Designing a minibinder against an LprI N-terminal domain protein

The target is the lysozyme inhibitor LprI N-terminal domain-containing protein from Betaproteobacteria.

Target sequence: MSAEFEYIAVDLDNDQKKLILKLASLWVRDEVTQADLNNNRKKWIRFRKYALSEVAGELAYYLNRSKNAYQSAYLDELIEHLEAYL

Starting binder sequence: SAAEKKAEAERIEARVIGLPERIRNRLHRVHDLEAEIEAEGGKGPNTGEKKAEIAELKAIVAVLLTQNDTLIAQYEIVVAQYERELAEELAAAN

Structure prediction before any mutation:
């Protein structure tokens, strides 16, 4: 069995899923990840490794431009959480 | 062979990585042009040219989004082929 192309399962709550769909939609367009992100009952969201990496980078783009302290703290924590799976 | 499918999947992946930034850069440009038109009340000397550029950028984005979706679909197909061929090769080597 090859692990090279396996999905990475990331623990995300529904608010985090909505934020990813809002800010990083271009990196989560594959059918599997889309289905997981849009299923309110699913907590473990499957990402391709390249996509998870790019989602983290996209959120960092918005973090660097955020003027809202609450949003900045939330993004920083979410990015760190995603990066821990990489 | 599985090795050939692995290389193909990696090539498709490399093509996918760059597309979202290209799409975002064009949408960012559209946003800037829309803000300029609003700031001039839709009556600036170059409003028509800005509107034409917006239309062109949106057309390019539509093409890039289709390309991105196509590459993602191709990637998933090739990865599935790789998994199947790898399993066959491992079974044959057993």
């Amino acid at each position: 069995m090859s692990a090279e192309f396996e999905y990475i399962a990331v623990d995300l709550d529904n608010d985090q899923k909505k934020l990813i769909l809002k800010l990083a939609s271009l990196w989560v367009r594959d059918e599997v990840t889309q289905a997981d992100l849009n299923n309110n009952r699913k907590k473990w969201i499957r990402f391709r490794k390249y996509a998870l990496s790019e989602v983290a980078g996209e959120l960092a783009y918005y973090l660097n431009r955020s003027k809202n302290a609450y949003q900045s703290a939330y993004l920083d924590e979410l990015i760190e959480h995603l990066e821990a799976y990489l | 062979s599985a090795a050939e499918k692995k290389a193909e999947a990696e090539r498709i992946e490399a093509r996918v990585i760059g597309l979202p930034e290209r799409i975002r850069n064009r949408l960012h440009r559209v946003h800037d042009l829309e803000a300029e038109i609003e700031a001039e009340g839709g009556k600036g000397p170059n409003t028509g040219e800005k509107k034409a550029e917006i239309a062109e950028l949106k057309a390019i984005v539509a093409v890039l989004l289709t390309q991105n979706d196509t590459l993602i679909a191709q990637y998933e197909i090739v990865v599935a082929q790789y998994e199947r061929e790898l399993a066959e090769e491992l079974a044959a080597a057993n």

All structures and binding effects described here are computed, and none has been measured.

What does P20->Q, in the binder's first helix, do to the starting design? Predicted binding becomes much stronger, and this design becomes the incumbent, the best so far. Proline rested against target W27, while glutamine touches both W27 and E54. Binder R24 also meets target E54 and gives up its salt bridge to E58. Glutamine's longer reach may help, as may removing a proline from a helix.

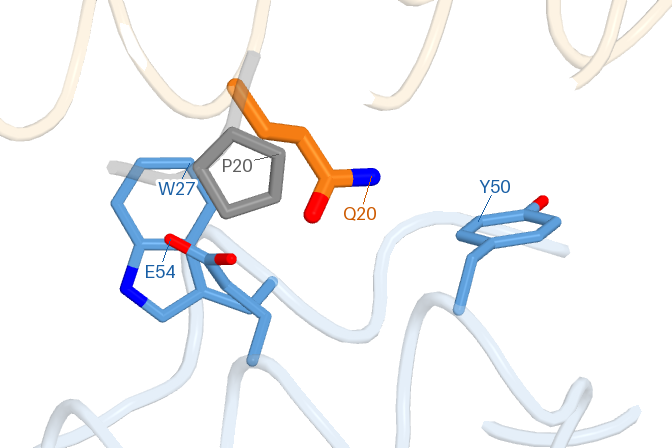
P20->Q near target W27, Y50 and E54, with the old binder laid onto the new pose, the old side chain gray, the new one orange and target residues blue. In every panel, a dashed line is a polar contact in that particular model; the discussion ignores those that don't recur across predictions.

How does K6->R, near the start of the same helix, compare with the incumbent? Predicted binding is essentially unchanged, so K6 stays. Lysine lies against target E4 and F5, and arginine against F5 alone. Both are long and positively charged, which may make them interchangeable here.

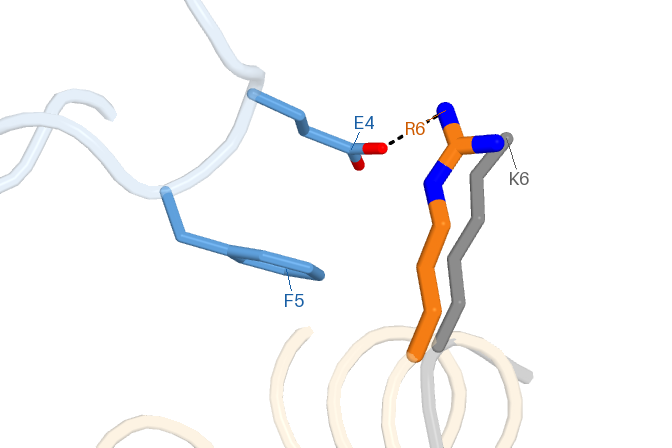
K6->R beside target E4 and F5.

What follows from E13->K + V79->Q, one edit in each helix? The pair makes predicted binding much weaker and is dropped. Binder position 13 moves from target Y50 to S2 and F5, and position 79 from F5 to M1. The pose shifts, and binder K6 and A9 lose F5. Either the charge reversal or the polar replacement for valine could be responsible.

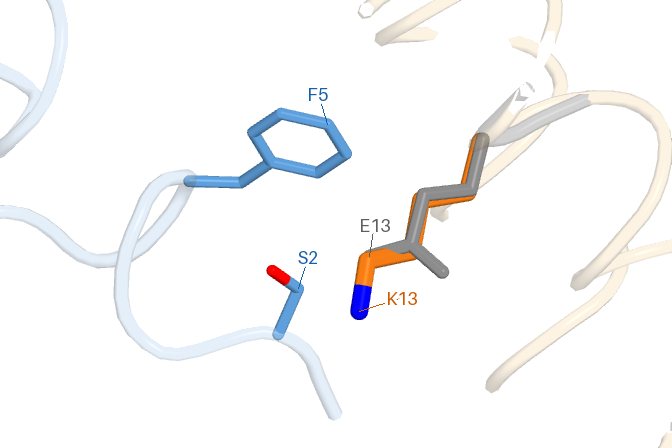
E13->K with target S2 and F5, the old binder laid onto the new pose.

What about E83->H, in the second helix? Predicted binding is stronger, and H83 joins Q20 in the incumbent. Glutamate had no steady partner, and histidine only grazes target S2, E4, F5 and E6. With such light contact, the gain may come from removing a negative charge near the target's acidic N-terminal loop.

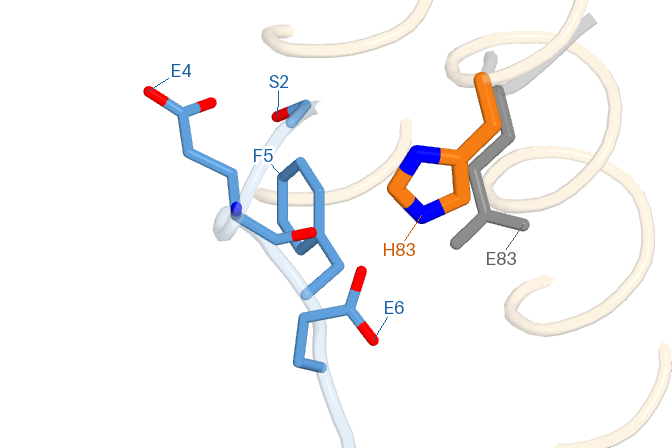
E83->H alongside target S2, E4, F5 and E6.

How does H83->R fare at that same position? It leaves predicted binding about level, and histidine is retained. Arginine replaces the light contacts with hydrogen bonds to the backbone of target E4 and F5 and a salt bridge to E6. It also approaches the positive target R48, and that repulsion may cancel the benefit.

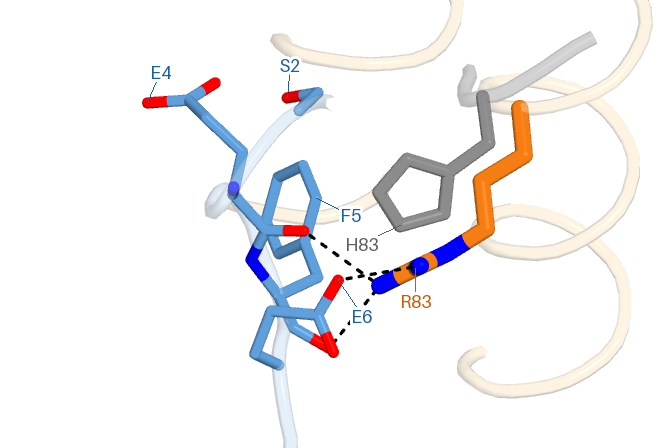
H83->R alongside target S2, E4, F5 and E6.

What is the effect of D69->E + E76->A, both in the second helix? Predicted binding weakens sharply, and neither edit is kept. Binder E69 preserves aspartate's salt bridge to target R29. Alanine at 76, however, loses glutamate's hydrogen bond to target Y7 and salt bridge to R48, which it now scarcely reaches. Those losses are the likelier cause, although the edits came together.

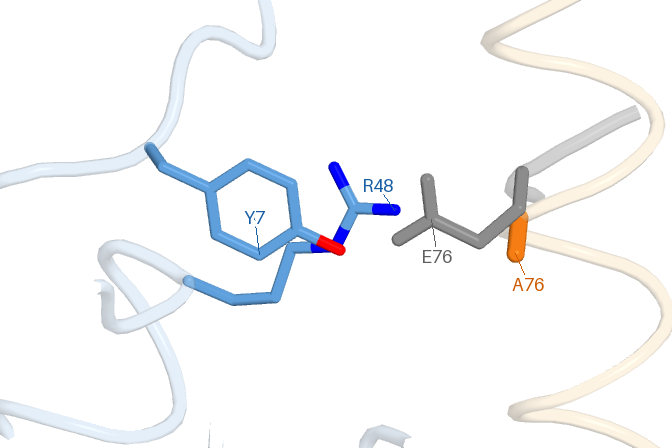
E76->A with target Y7 and R48.

Where does I72->L, in the second helix, leave the design? Its predicted binding is far weaker, so isoleucine remains. The binder side chain trades contact with target D30 for Y50, and binder R24 loses target E54. The two residues are equally large and nonpolar but branch differently, which suggests that shape matters here.

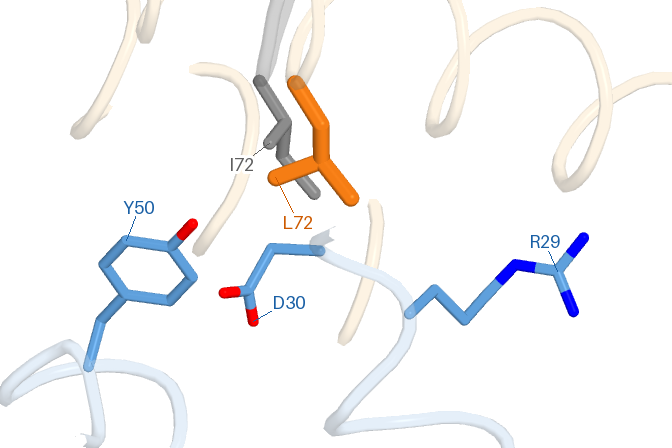
I72->L among target R29, D30 and Y50.

What happens with A9->K in the first helix? Predicted binding is weaker, and the incumbent stands. Alanine sat against target F5, whereas lysine hydrogen-bonds to S2. The pose changes, with binder K6 losing target E4 and F5 and binder E13 picking up S2 and F5. A small side chain probably lets the aromatic ring sit close to the helix.

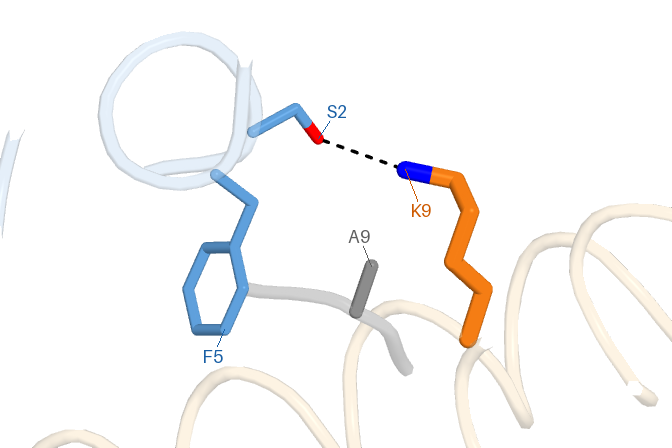
A9->K near target S2 and F5.

What does Y82->E do in the second helix? This round gives much weaker predicted binding, and the edit is discarded. Tyrosine lay against target E4 and F5 and hydrogen-bonded to E4. Glutamate finds no steady partner, the pose shifts, and binder K6 loses both of those residues too. Replacing an aromatic surface with a negative charge seems poorly suited to a loop that is both aromatic and acidic.

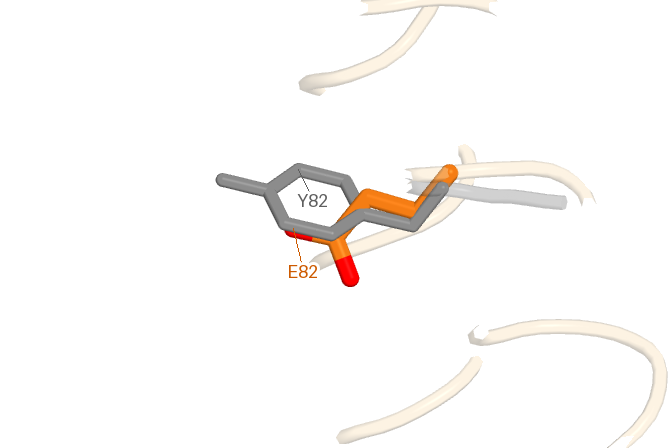
Y82->E, with the old binder laid onto the new pose and no target residue close enough to draw.

How does V16->A + D69->A, spanning both helices, turn out? Predicted binding is much weaker, and both edits are set aside. Binder V16 had touched target Y50, and binder D69 had formed a salt bridge with target R29. Neither alanine holds a steady contact, presumably because it is too short. This round cannot tell which loss matters more.

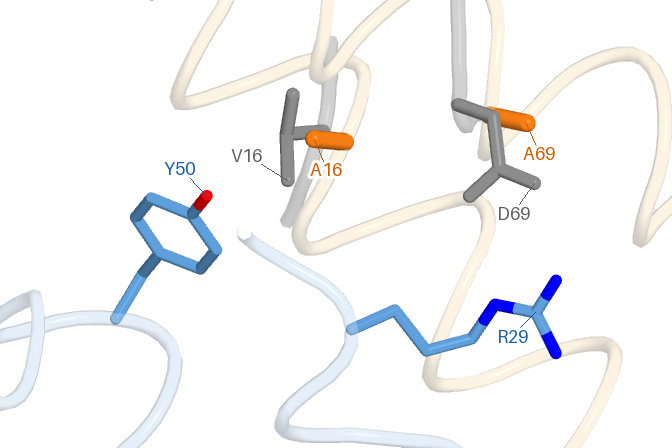
V16->A + D69->A with target R29 and Y50.

What comes of E13->P in the first helix? The model predicts far weaker binding, so glutamate stays. Binder position 13 leaves target Y50 for S2 and F5 as the pose shifts, and binder K6 loses target E4 and F5. Proline could distort the helix, but a similar shift accompanied the pair containing lysine here, so losing glutamate may itself matter.

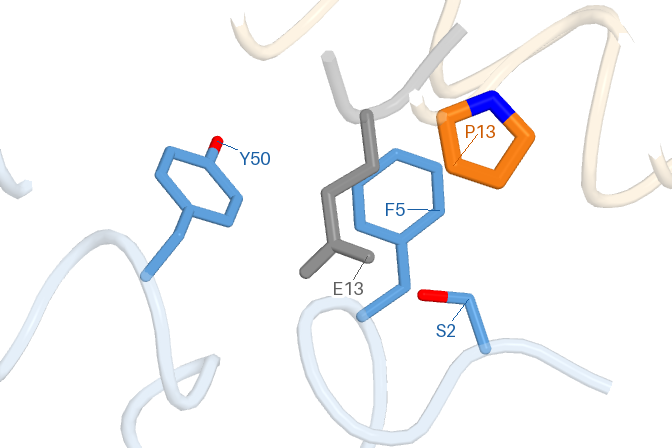
E13->P with target S2, F5 and Y50.

What is the result of V16->I + V63->P, one in each helix? Predicted binding is stronger, and both edits enter the incumbent. Binder I16 meets target Y50 as valine did, with an extra carbon that may fit the ring better. Binder position 63 has no steady target contact before or after. Elsewhere, binder I72 gains target R29 and L90 gains M1, while the salt bridge from binder K6 to target E4 disappears. Neither edit can be credited alone.

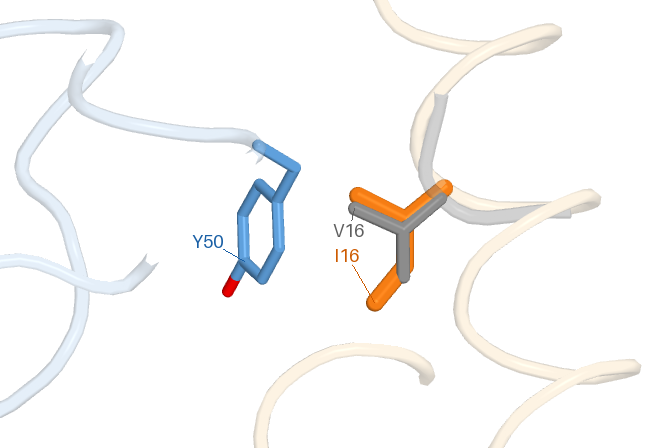
V16->I beside target Y50.

How does D69->M, in the second helix, compare with this incumbent? Predicted binding hardly moves, and aspartate is kept. Methionine gives up the salt bridge and lies against target R29 instead. A charge at binder position 69 therefore seems dispensable if the side chain still reaches the arginine.

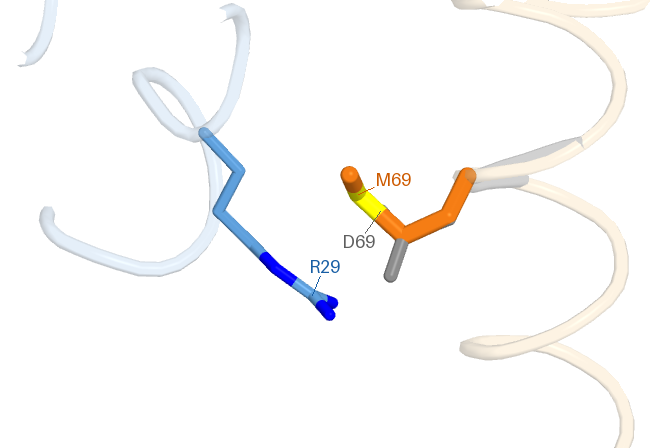
D69->M beside target R29.

What does D69->E + H83->Y do in the same helix? There is no clear change in predicted binding, and the incumbent remains. Binder E69 keeps the salt bridge to target R29, and Y83 hydrogen-bonds to the backbone of target E4, as histidine does in the incumbent. The apparent tolerance of E69 adds to the suspicion that E76->A caused the earlier decline.

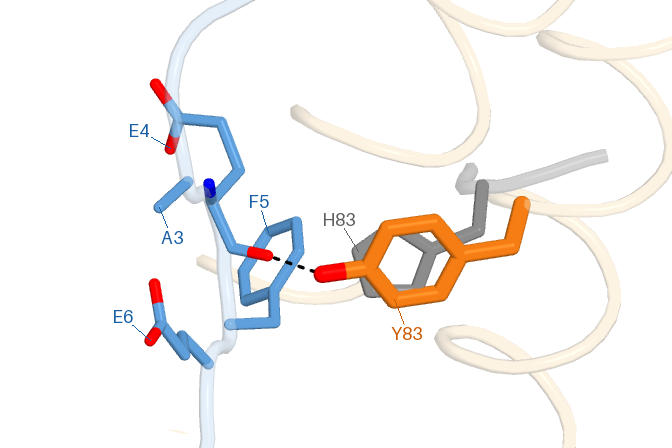
H83->Y near target A3, E4, F5 and E6.

What happens with E13->W in the first helix? Predicted binding is weaker, and the edit is not adopted. Tryptophan keeps glutamate's contact with target Y50 and adds E4, but binder I16 loses Y50 and binder K6 loses E4. The large ring may displace its neighbours. Every replacement tried for E13 has lowered predicted binding, though the contacts do not show why glutamate in particular suits the site.

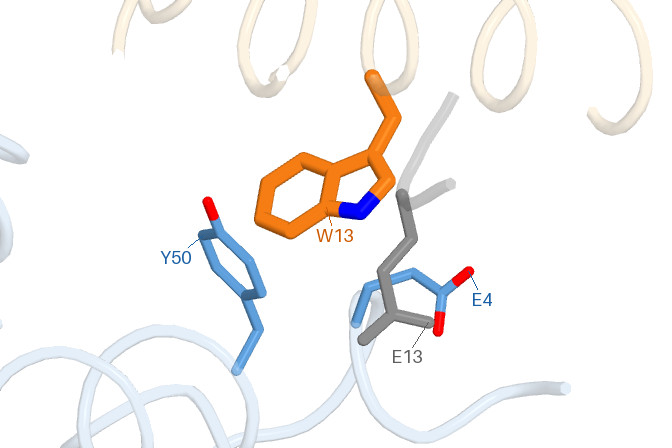
E13->W with target E4 and Y50.

How does I72->W fare in the second helix? It makes predicted binding much weaker, and isoleucine stays. Tryptophan touches target R29 and D30 just as isoleucine does, but binder I16, I23 and R24 lose target Y50, W27 and E54, respectively. New contacts from binder Q20 to target L26 apparently do not compensate. Together with the leucine result, this suggests a site sensitive to shape as well as size.

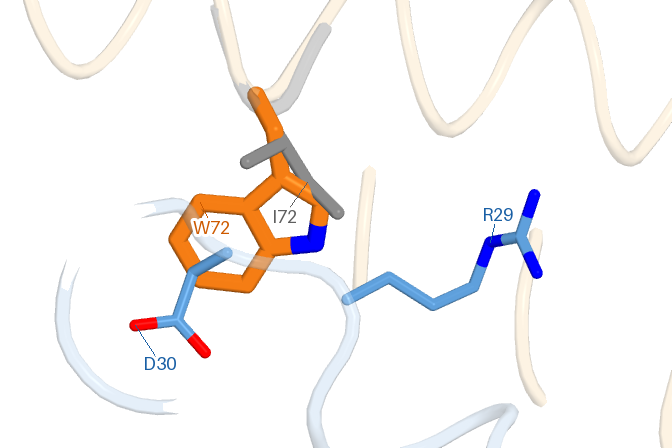
I72->W beside target R29 and D30.

What does the charge reversal R24->E do in the first helix? Predicted binding stays about the same, and arginine is retained. Glutamate still touches target W27, but the salt bridge to E54 gives way to a negative charge near target E54 and E58. Binder K6 regains its salt bridge to target E4, yet the contacts do not really explain the tolerance.

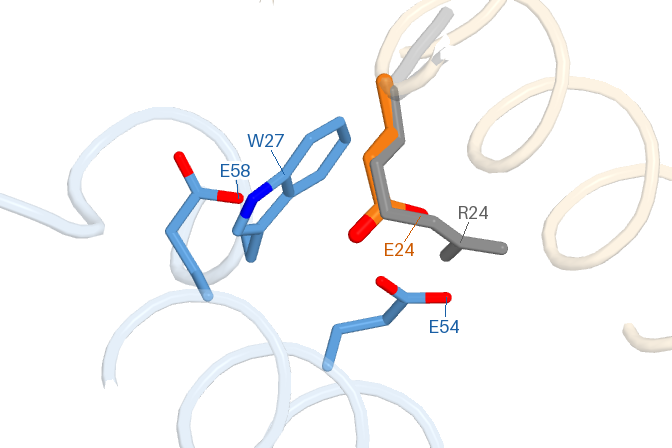
R24->E near target W27, E54 and E58.

The best design overall carries P20->Q + E83->H + V16->I + V63->P. Its predicted binding is much stronger than that of the starting design, and its interface is modelled with confidence.

Final binder sequence: SAAEKKAEAERIEARIIGLQERIRNRLHRVHDLEAEIEAEGGKGPNTGEKKAEIAELKAIVAPLLTQNDTLIAQYEIVVAQYHRELAEELAAAN

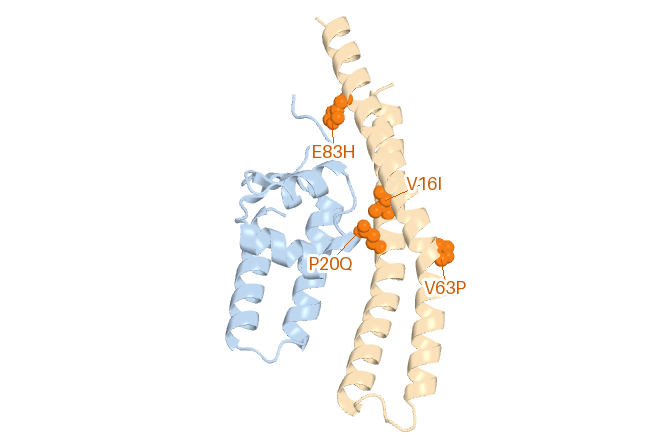
The final complex, with the target pale blue, the binder pale orange and the side chains that differ from the start shown as orange spheres.

What does this target want from a binder? The predictions favor close cover for its aromatic residues. Target F5 is met by the binder's small A9, nonpolar V79 and aromatic Y82, target Y50 by binder E13, I16, I17 and Y75, and target W27 by binder Q20, I23 and R24. They also favor isoleucine at binder position 72, against target R29 and D30, and probably glutamate at 76, bonded to target Y7 and R48. Binder H28, H31 and D32 meet the target helix bearing E58, Y61, Y62 and R65, but no edit tests their importance.

There is latitude elsewhere in the binder: lysine or arginine at 6, either charge at 24, an acid or methionine at 69, and histidine, arginine or probably tyrosine at 83. The predictions argue against acids at 82 and 83, a long charged side chain at 9, proline at 20, replacing E13 or I72, and shortening 16 and 69 together.